# Tuning a nanobody against a bacterial mRNA interferase

The starting design was a 112-residue nanobody (VHH) modelled against an mRNA interferase from the bacterial candidate phyla. All structures and binding effects here were predicted by computation, and none was measured. Residues are numbered sequentially along each chain, not by an antibody scheme.

Target sequence: MTSSQPRRGEVWLVHIPGERKQRPCVILSADWLNRFARDVMAVPITTVARGAFPTRVELPAGEGGLKEQSWVKCDQVTTIEEGHLGRAPLGQLSLEKLAEIESAVRKALDL

Starting nanobody: EVQLVESGGGLVQAGGSLRLSCVASGIISSNDRLAWYRQPPGNERDWVATIVKGLTNYADSVKGRFTVSRDNAKNTLYLQMNSLEPEDTATYYCWDVDREIWGQGTLVTVSS

The nanobody lay across the target's loop from A61 to E68, its stretch from R87 to Q92, and its N-terminus. In CDR1, N31 hydrogen-bonded through its backbone to target K67, while R33 bonded to the backbone of target G65 and rested against target L90 and the like-charged K67. In CDR2, T50 and N57 bonded to the backbones of target L90 and Q92, respectively, and V52 and L55 leaned on the target loop.

In CDR3, D98 formed a salt bridge with target K67, W95 covered target R87 and A88, and E100 lay against target R87. The framework took part too: Y37 met target A88 and P89, W47 met target G91 and Q92, and R45, Y93 and W102 surrounded target M1. This design served as the first lead.

## K53W/L55V

This double swap in CDR2 was predicted to diminish binding sharply. K53 had only grazed target K67 and E68, while L55 had packed against target A61 and G62. The mutant could not be placed reliably on the target. Tryptophan may have been too bulky, or valine too short to reach the loop, but the two effects could not be separated.

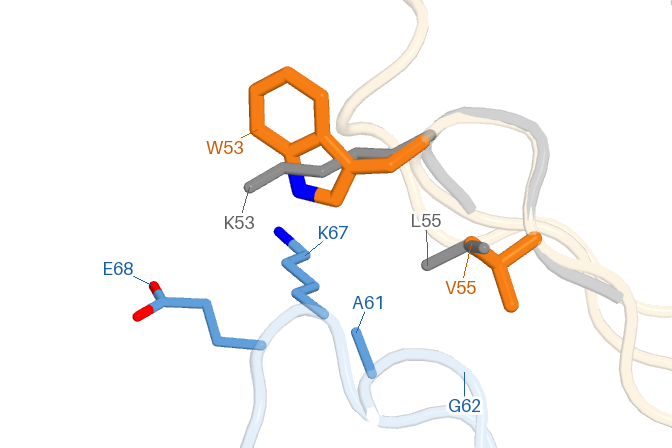
K53W and L55V near target A61, G62, K67 and E68, with the mutant laid onto the earlier pose, old side chains in gray, new ones in orange and target residues in blue. These views use one predicted model apiece and draw its polar contacts as dashes; the text follows the consensus of the predictions, so the two can differ.

## E100D

Shortening this acidic CDR3 residue gave a predicted gain. Glutamate had merely rested against target R87, whereas aspartate formed a salt bridge with it. Both carry a negative charge, so the shorter chain probably placed its carboxylate better against the arginine. The binder's K53 also picked up a hydrogen bond to the backbone of target K67. This mutant became the current lead.

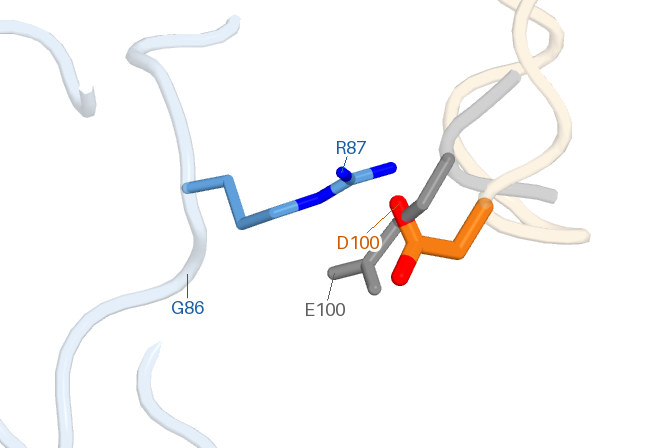
E100D beside target G86 and R87.

## T50S

A large predicted loss followed from T50S in CDR2. Threonine had hydrogen-bonded to the backbone of target L90, and with serine no dependable pose emerged. Serine keeps the hydroxyl but lacks the methyl group, which may have filled space and held the hydroxyl in position. The swap was dropped.

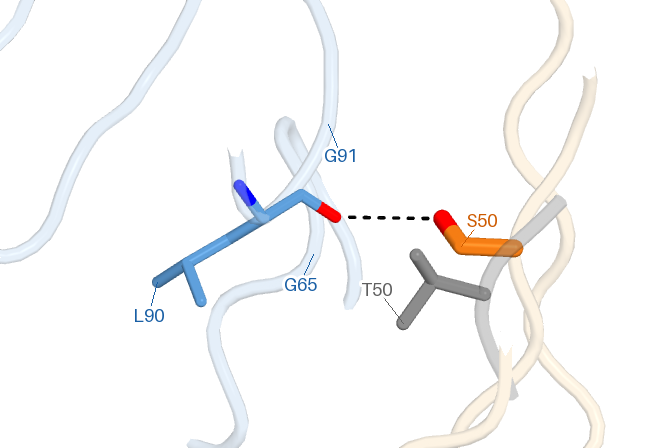
T50S with target G65, L90 and G91.

## V97N

V97N, in CDR3, was predicted to boost binding. Valine had just brushed target L90, and asparagine made similarly faint contact with target L13 and L90. Meanwhile, the binder's K53 lost its bond to the backbone of target K67. These contacts did not explain the gain. The current lead now carried V97N/E100D.

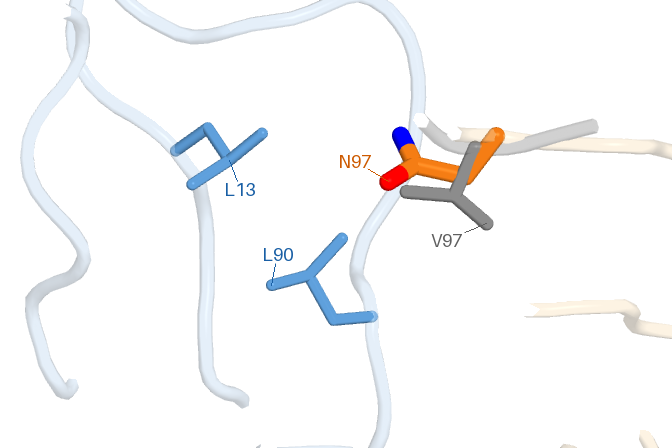
V97N near target L13 and L90.

## D100W

Tryptophan at position 100 was predicted to diminish binding severely. Aspartate had both packed against target R87 and paired with its charge, and the mutant yielded no trustworthy pose. Losing the salt bridge while adding a large ring was a plausible cause, and D100 stayed.

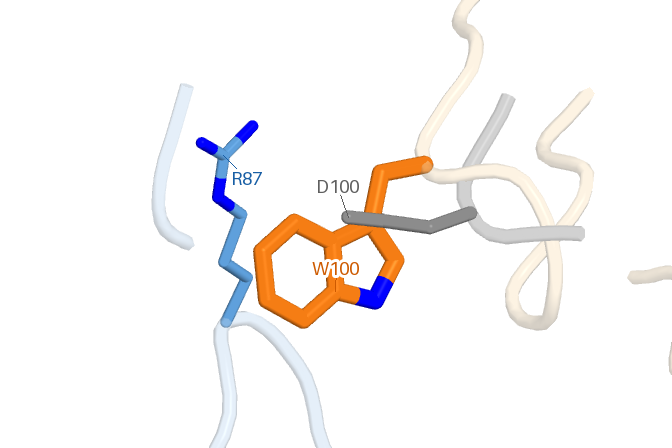
D100W next to target R87.

## L55Y

Predicted binding was essentially unchanged by L55Y. Tyrosine lay against target A61 and G62 just as leucine had, and the binder's K53 regained its bond to the backbone of target K67. Those small target residues seemed to offer a surface that either side chain could cover. The current lead kept leucine.

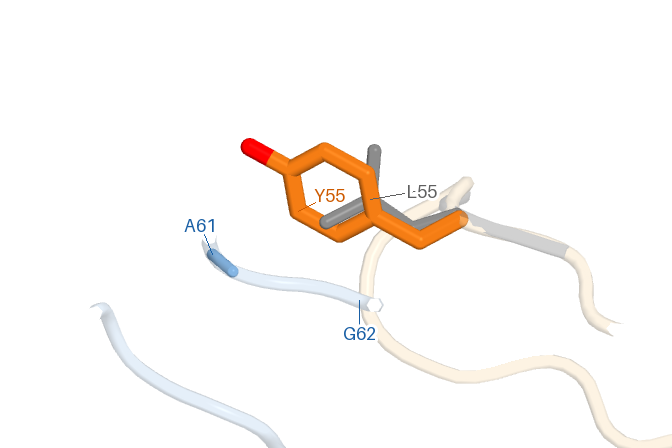
L55Y alongside target A61 and G62.

## R33L/N57T

Together, these CDR1 and CDR2 swaps produced a large predicted loss. R33 had bonded to the backbone of target G65 and packed on target K67 and L90. N57 had touched target G64 and bonded to the backbone of target Q92. The mutant had no reliable pose. Leucine cannot hydrogen-bond through its side chain and threonine has less reach than asparagine, so either swap could have contributed.

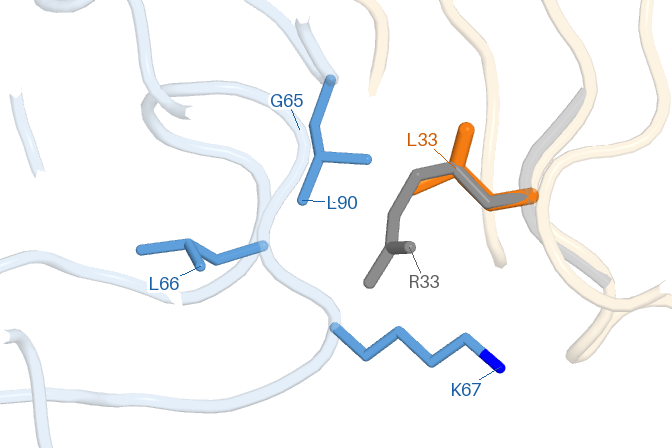
R33L among target G65, L66, K67 and L90, with the mutant laid onto the earlier pose.

## R33Y/D100S

R33Y/D100S was predicted to diminish binding greatly. It removed both the arginine that bonded to target G65 and the aspartate that paired with target R87, and the resulting placement was too uncertain to interpret. Tyrosine is more rigid than arginine and serine carries no charge, but neither could be singled out. Both swaps were discarded.

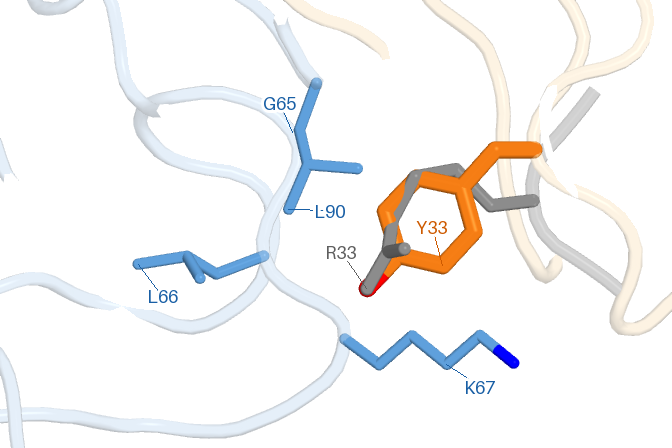
R33Y with target G65, L66, K67 and L90.

## W95V/D98E

This pair of CDR3 swaps brought a predicted gain. W95 had packed on target A88, whereas valine made no lasting target contact. E98 preserved the salt bridge that D98 had made with target K67. Nearby, the binder's N97 now packed on target L90, and its W102 on target R87.

Removing a bulky ring may have let neighbouring residues settle closer, or the longer acid may have reached the lysine more comfortably. Neither swap was tried alone, so the credit stayed with the pair. The current lead became W95V/V97N/D98E/E100D.

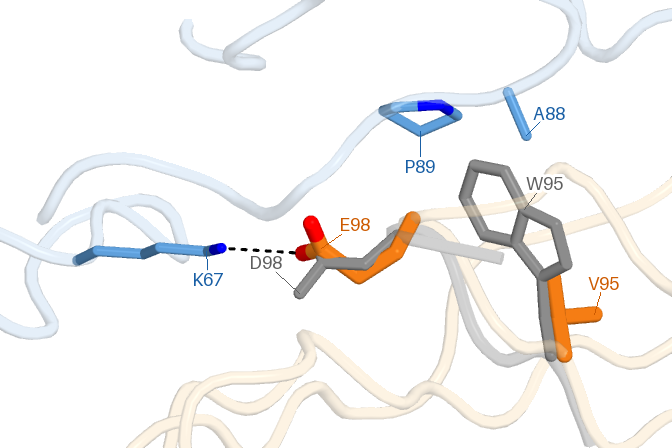
W95V and D98E with target K67, A88 and P89.

## D100Y

With tyrosine at position 100, the predicted loss was large. The salt bridge to target R87 gave way to a hydrogen bond with target Q22, and the binder's W102 lost its packing on target R87. A neutral bond to a different partner apparently could not replace the charge pair, and the mutant was set aside.

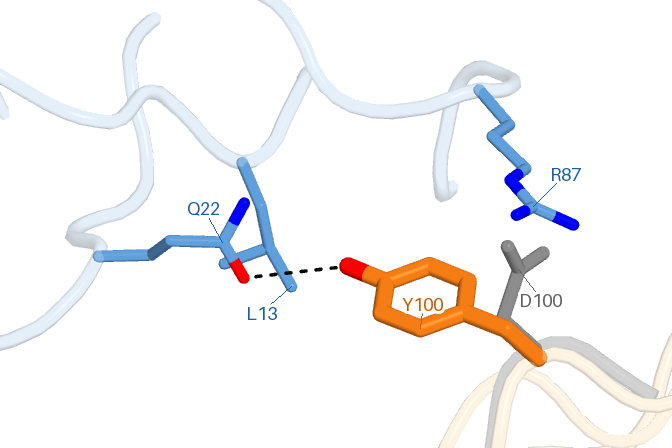
D100Y near target L13, Q22 and R87.

## D100W on the V95/E98 background

Tried in the updated CDR3, D100W was again predicted to diminish binding sharply. The salt bridge to target R87 vanished, the ring packed on target S4, A88 and P89, and the whole nanobody shifted.

In that position the binder's R33, R45 and K53 gained contacts with target G65, R7 and K67, respectively. However, its Y37 lost both the packing on target A88 and the bond to the backbone of target P89, and its W47 came away from that proline. The new contacts seemed a poor trade for the charge pair and the framework's grip, so D100 remained.

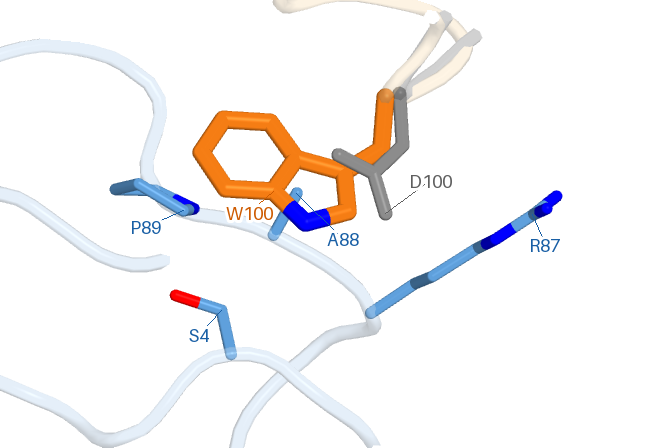
D100W with target S4, R87, A88 and P89, the old binder laid onto the new pose.

## T50V

T50V led to a predicted loss. Valine has nearly the shape of threonine but no hydroxyl, so the hydrogen bond to the backbone of target L90 disappeared, leaving only glancing contact with target G65 and L90. The loss was milder than that of serine on an earlier lead, which suggested that the branched shape mattered as well as the hydroxyl. Threonine was kept.

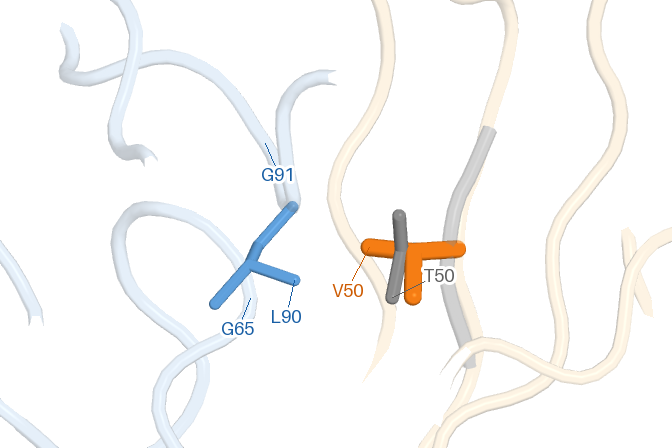
T50V with target G65, L90 and G91.

## N31D/R33N

These two CDR1 swaps were predicted to diminish binding. N31 had bonded through its backbone to target K67, which D31 hardly touched despite its opposite charge. N33 bonded to the backbones of target G65 and L90 but lacked arginine's packing on target K67 and L90. Elsewhere, the binder's V52 gained contact with target G65 and its N57 left target G64.

The added hydrogen bonding may not have made up for the lost packing, although the damage could not be assigned to one swap. The current lead stood.

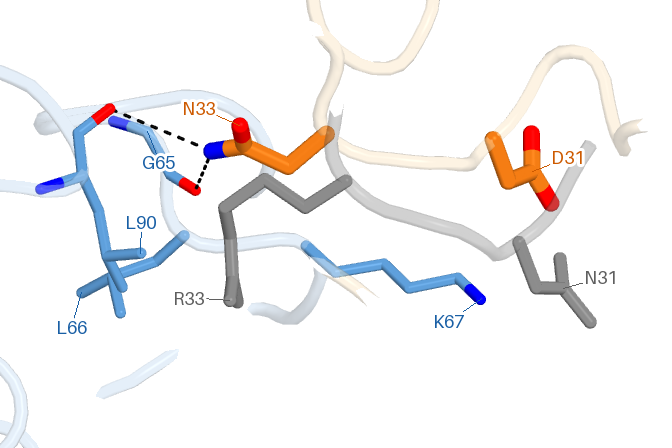
N31D and R33N near target G65, L66, K67 and L90.

## K53R

K53R left predicted binding about where it was. Lysine had skimmed target K67 and E68, whereas arginine packed on target K67 and bonded to its backbone. The extra contact brought no clear benefit, perhaps because it also put a positive charge close to the target's lysine. The swap was not carried forward.

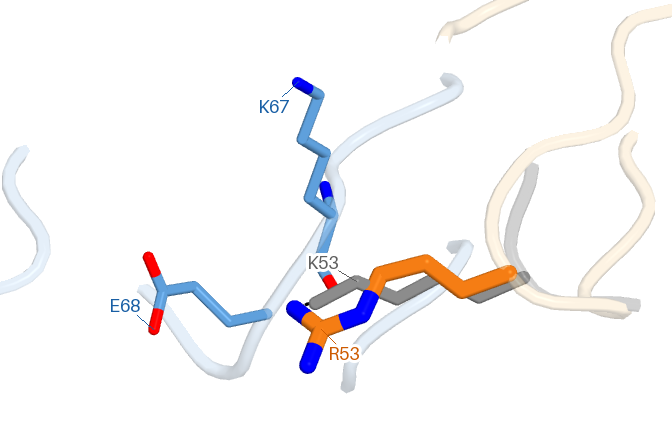
K53R beside target K67 and E68.

## D100T

Threonine in place of D100 caused a large predicted loss. The salt bridge with target R87 was gone, and no persistent contact replaced it. Threonine is close to aspartate in size, so bulk alone was unlikely to explain the losses at this position. The missing negative charge was common to all of them, and aspartate stayed.

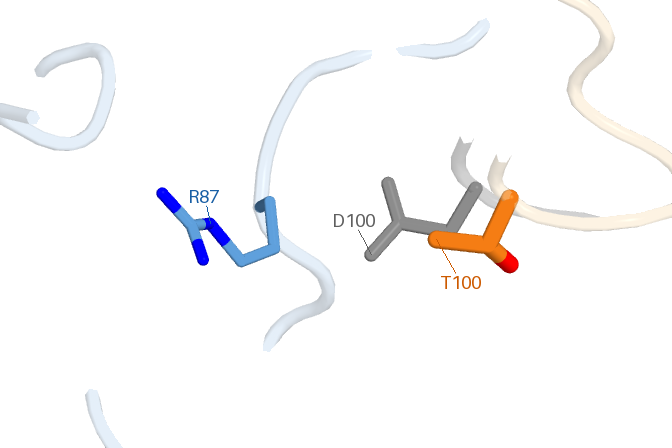
D100T next to target R87.

## R33V

On its own, R33V was predicted to diminish binding drastically. Arginine had bonded to the backbone of target G65 while lying against target K67 and L90, and the valine mutant found no convincing pose. A short, nonpolar side chain presumably offered neither the reach nor the hydrogen bond. This single swap showed that position 33 mattered in the predictions, in line with the earlier double mutants, and R33 was retained.

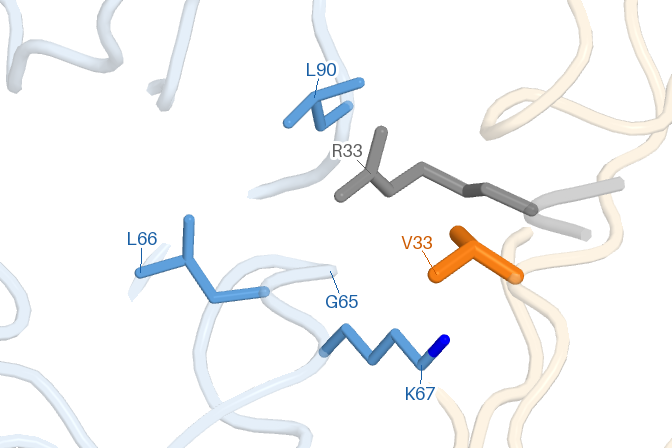
R33V among target G65, L66, K67 and L90.

## N31E

N31E had no appreciable effect on predicted binding. Glutamate kept the hydrogen bond to target K67, which came from the binder's backbone and so required no particular side chain. The new negative charge formed no salt bridge, and the current lead kept asparagine.

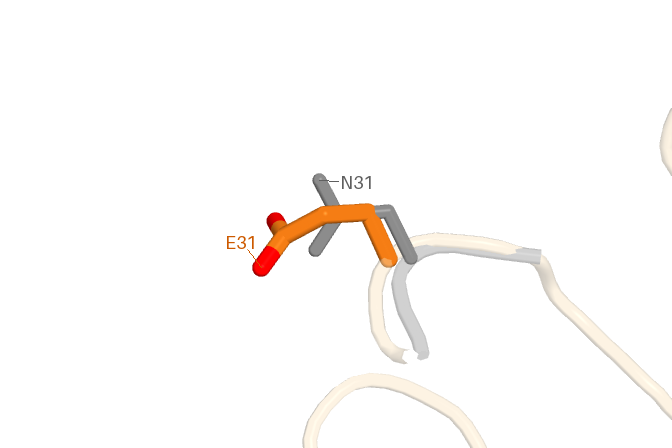
N31E, with no target residue close enough to be drawn.

## N31L

Leucine at the same CDR1 position gave a predicted loss. The backbone bond to target K67 survived, so the contacts did not account for the result. A hydrophobic side chain may simply have been ill-suited to a spot with no target surface to pack against. The swap was dropped.

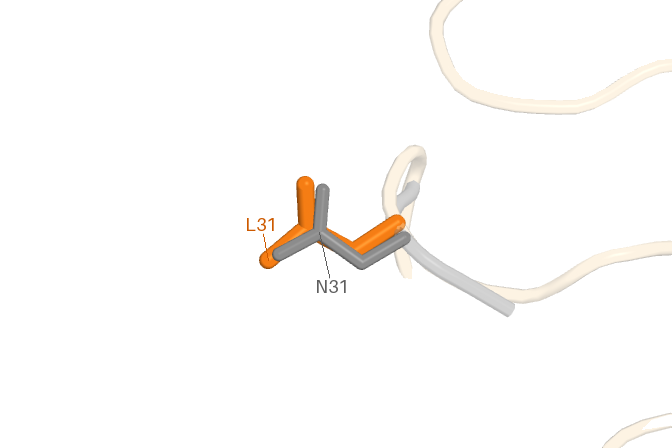
N31L, with no target residue near enough to be shown.

## T50Q

T50Q was predicted to diminish binding steeply. Glutamine gave up the bond to the backbone of target L90, bonded instead to the backbones of target G62 and Q92, and packed on target G64. The binder's N57 lost its own contact with target G64, and its N97 came off target L90. The longer side chain appeared to disturb its neighbours, and threonine stayed as the only residue tried here that combined a compact, branched shape with a hydroxyl.

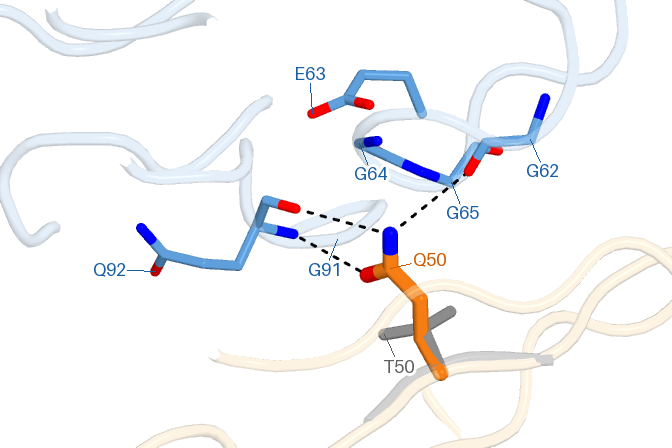
T50Q with target G62, E63, G64, G65, G91 and Q92, the old binder laid onto the new pose.

## The resulting design

The best design overall was W95V/V97N/D98E/E100D, with all its swaps in CDR3. It showed a large predicted gain in binding over the start, and its interface was modelled with confidence.

Final nanobody: EVQLVESGGGLVQAGGSLRLSCVASGIISSNDRLAWYRQPPGNERDWVATIVKGLTNYADSVKGRFTVSRDNAKNTLYLQMNSLEPEDTATYYCVDNERDIWGQGTLVTVSS

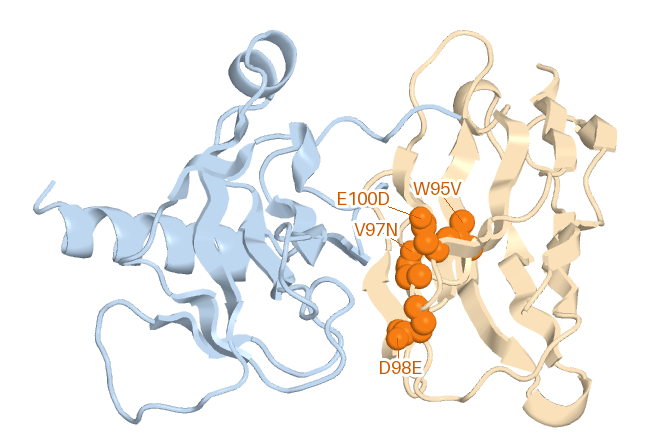
The whole final complex, with the target in pale blue, the binder in pale orange and the side chains that differ from the start as orange spheres.

## What this target wants from a binder

The predictions favored acidic CDR3 residues facing the target's K67 and R87. Aspartate suited position 100, opposite target R87, better than glutamate, and every neutral replacement tried went with a large predicted loss. At position 98, either acid paired with target K67, and glutamate was favored in combination with the small V95. Asparagine was preferred to valine at 97, for reasons that remained unclear.

The predictions also favored precise hydrogen bonds to the target's backbone. Position 33 called for the long arginine, bonding to target G65 and packing on target K67 and L90. Position 50 called for threonine, bonding to target L90. N57 bonded to target Q92, and the framework's Y37, R45, W47, Y93 and W102 together covered the target's N-terminus and much of its R87 to Q92 stretch, although none of these was tested alone.

There was more latitude at the edges, where N31E, K53R and L55Y were each about neutral. The predictions argued against leucine at 31, the K53W/L55V pair, and any of the tested replacements for R33, T50 or D100, even those that made new contacts of their own.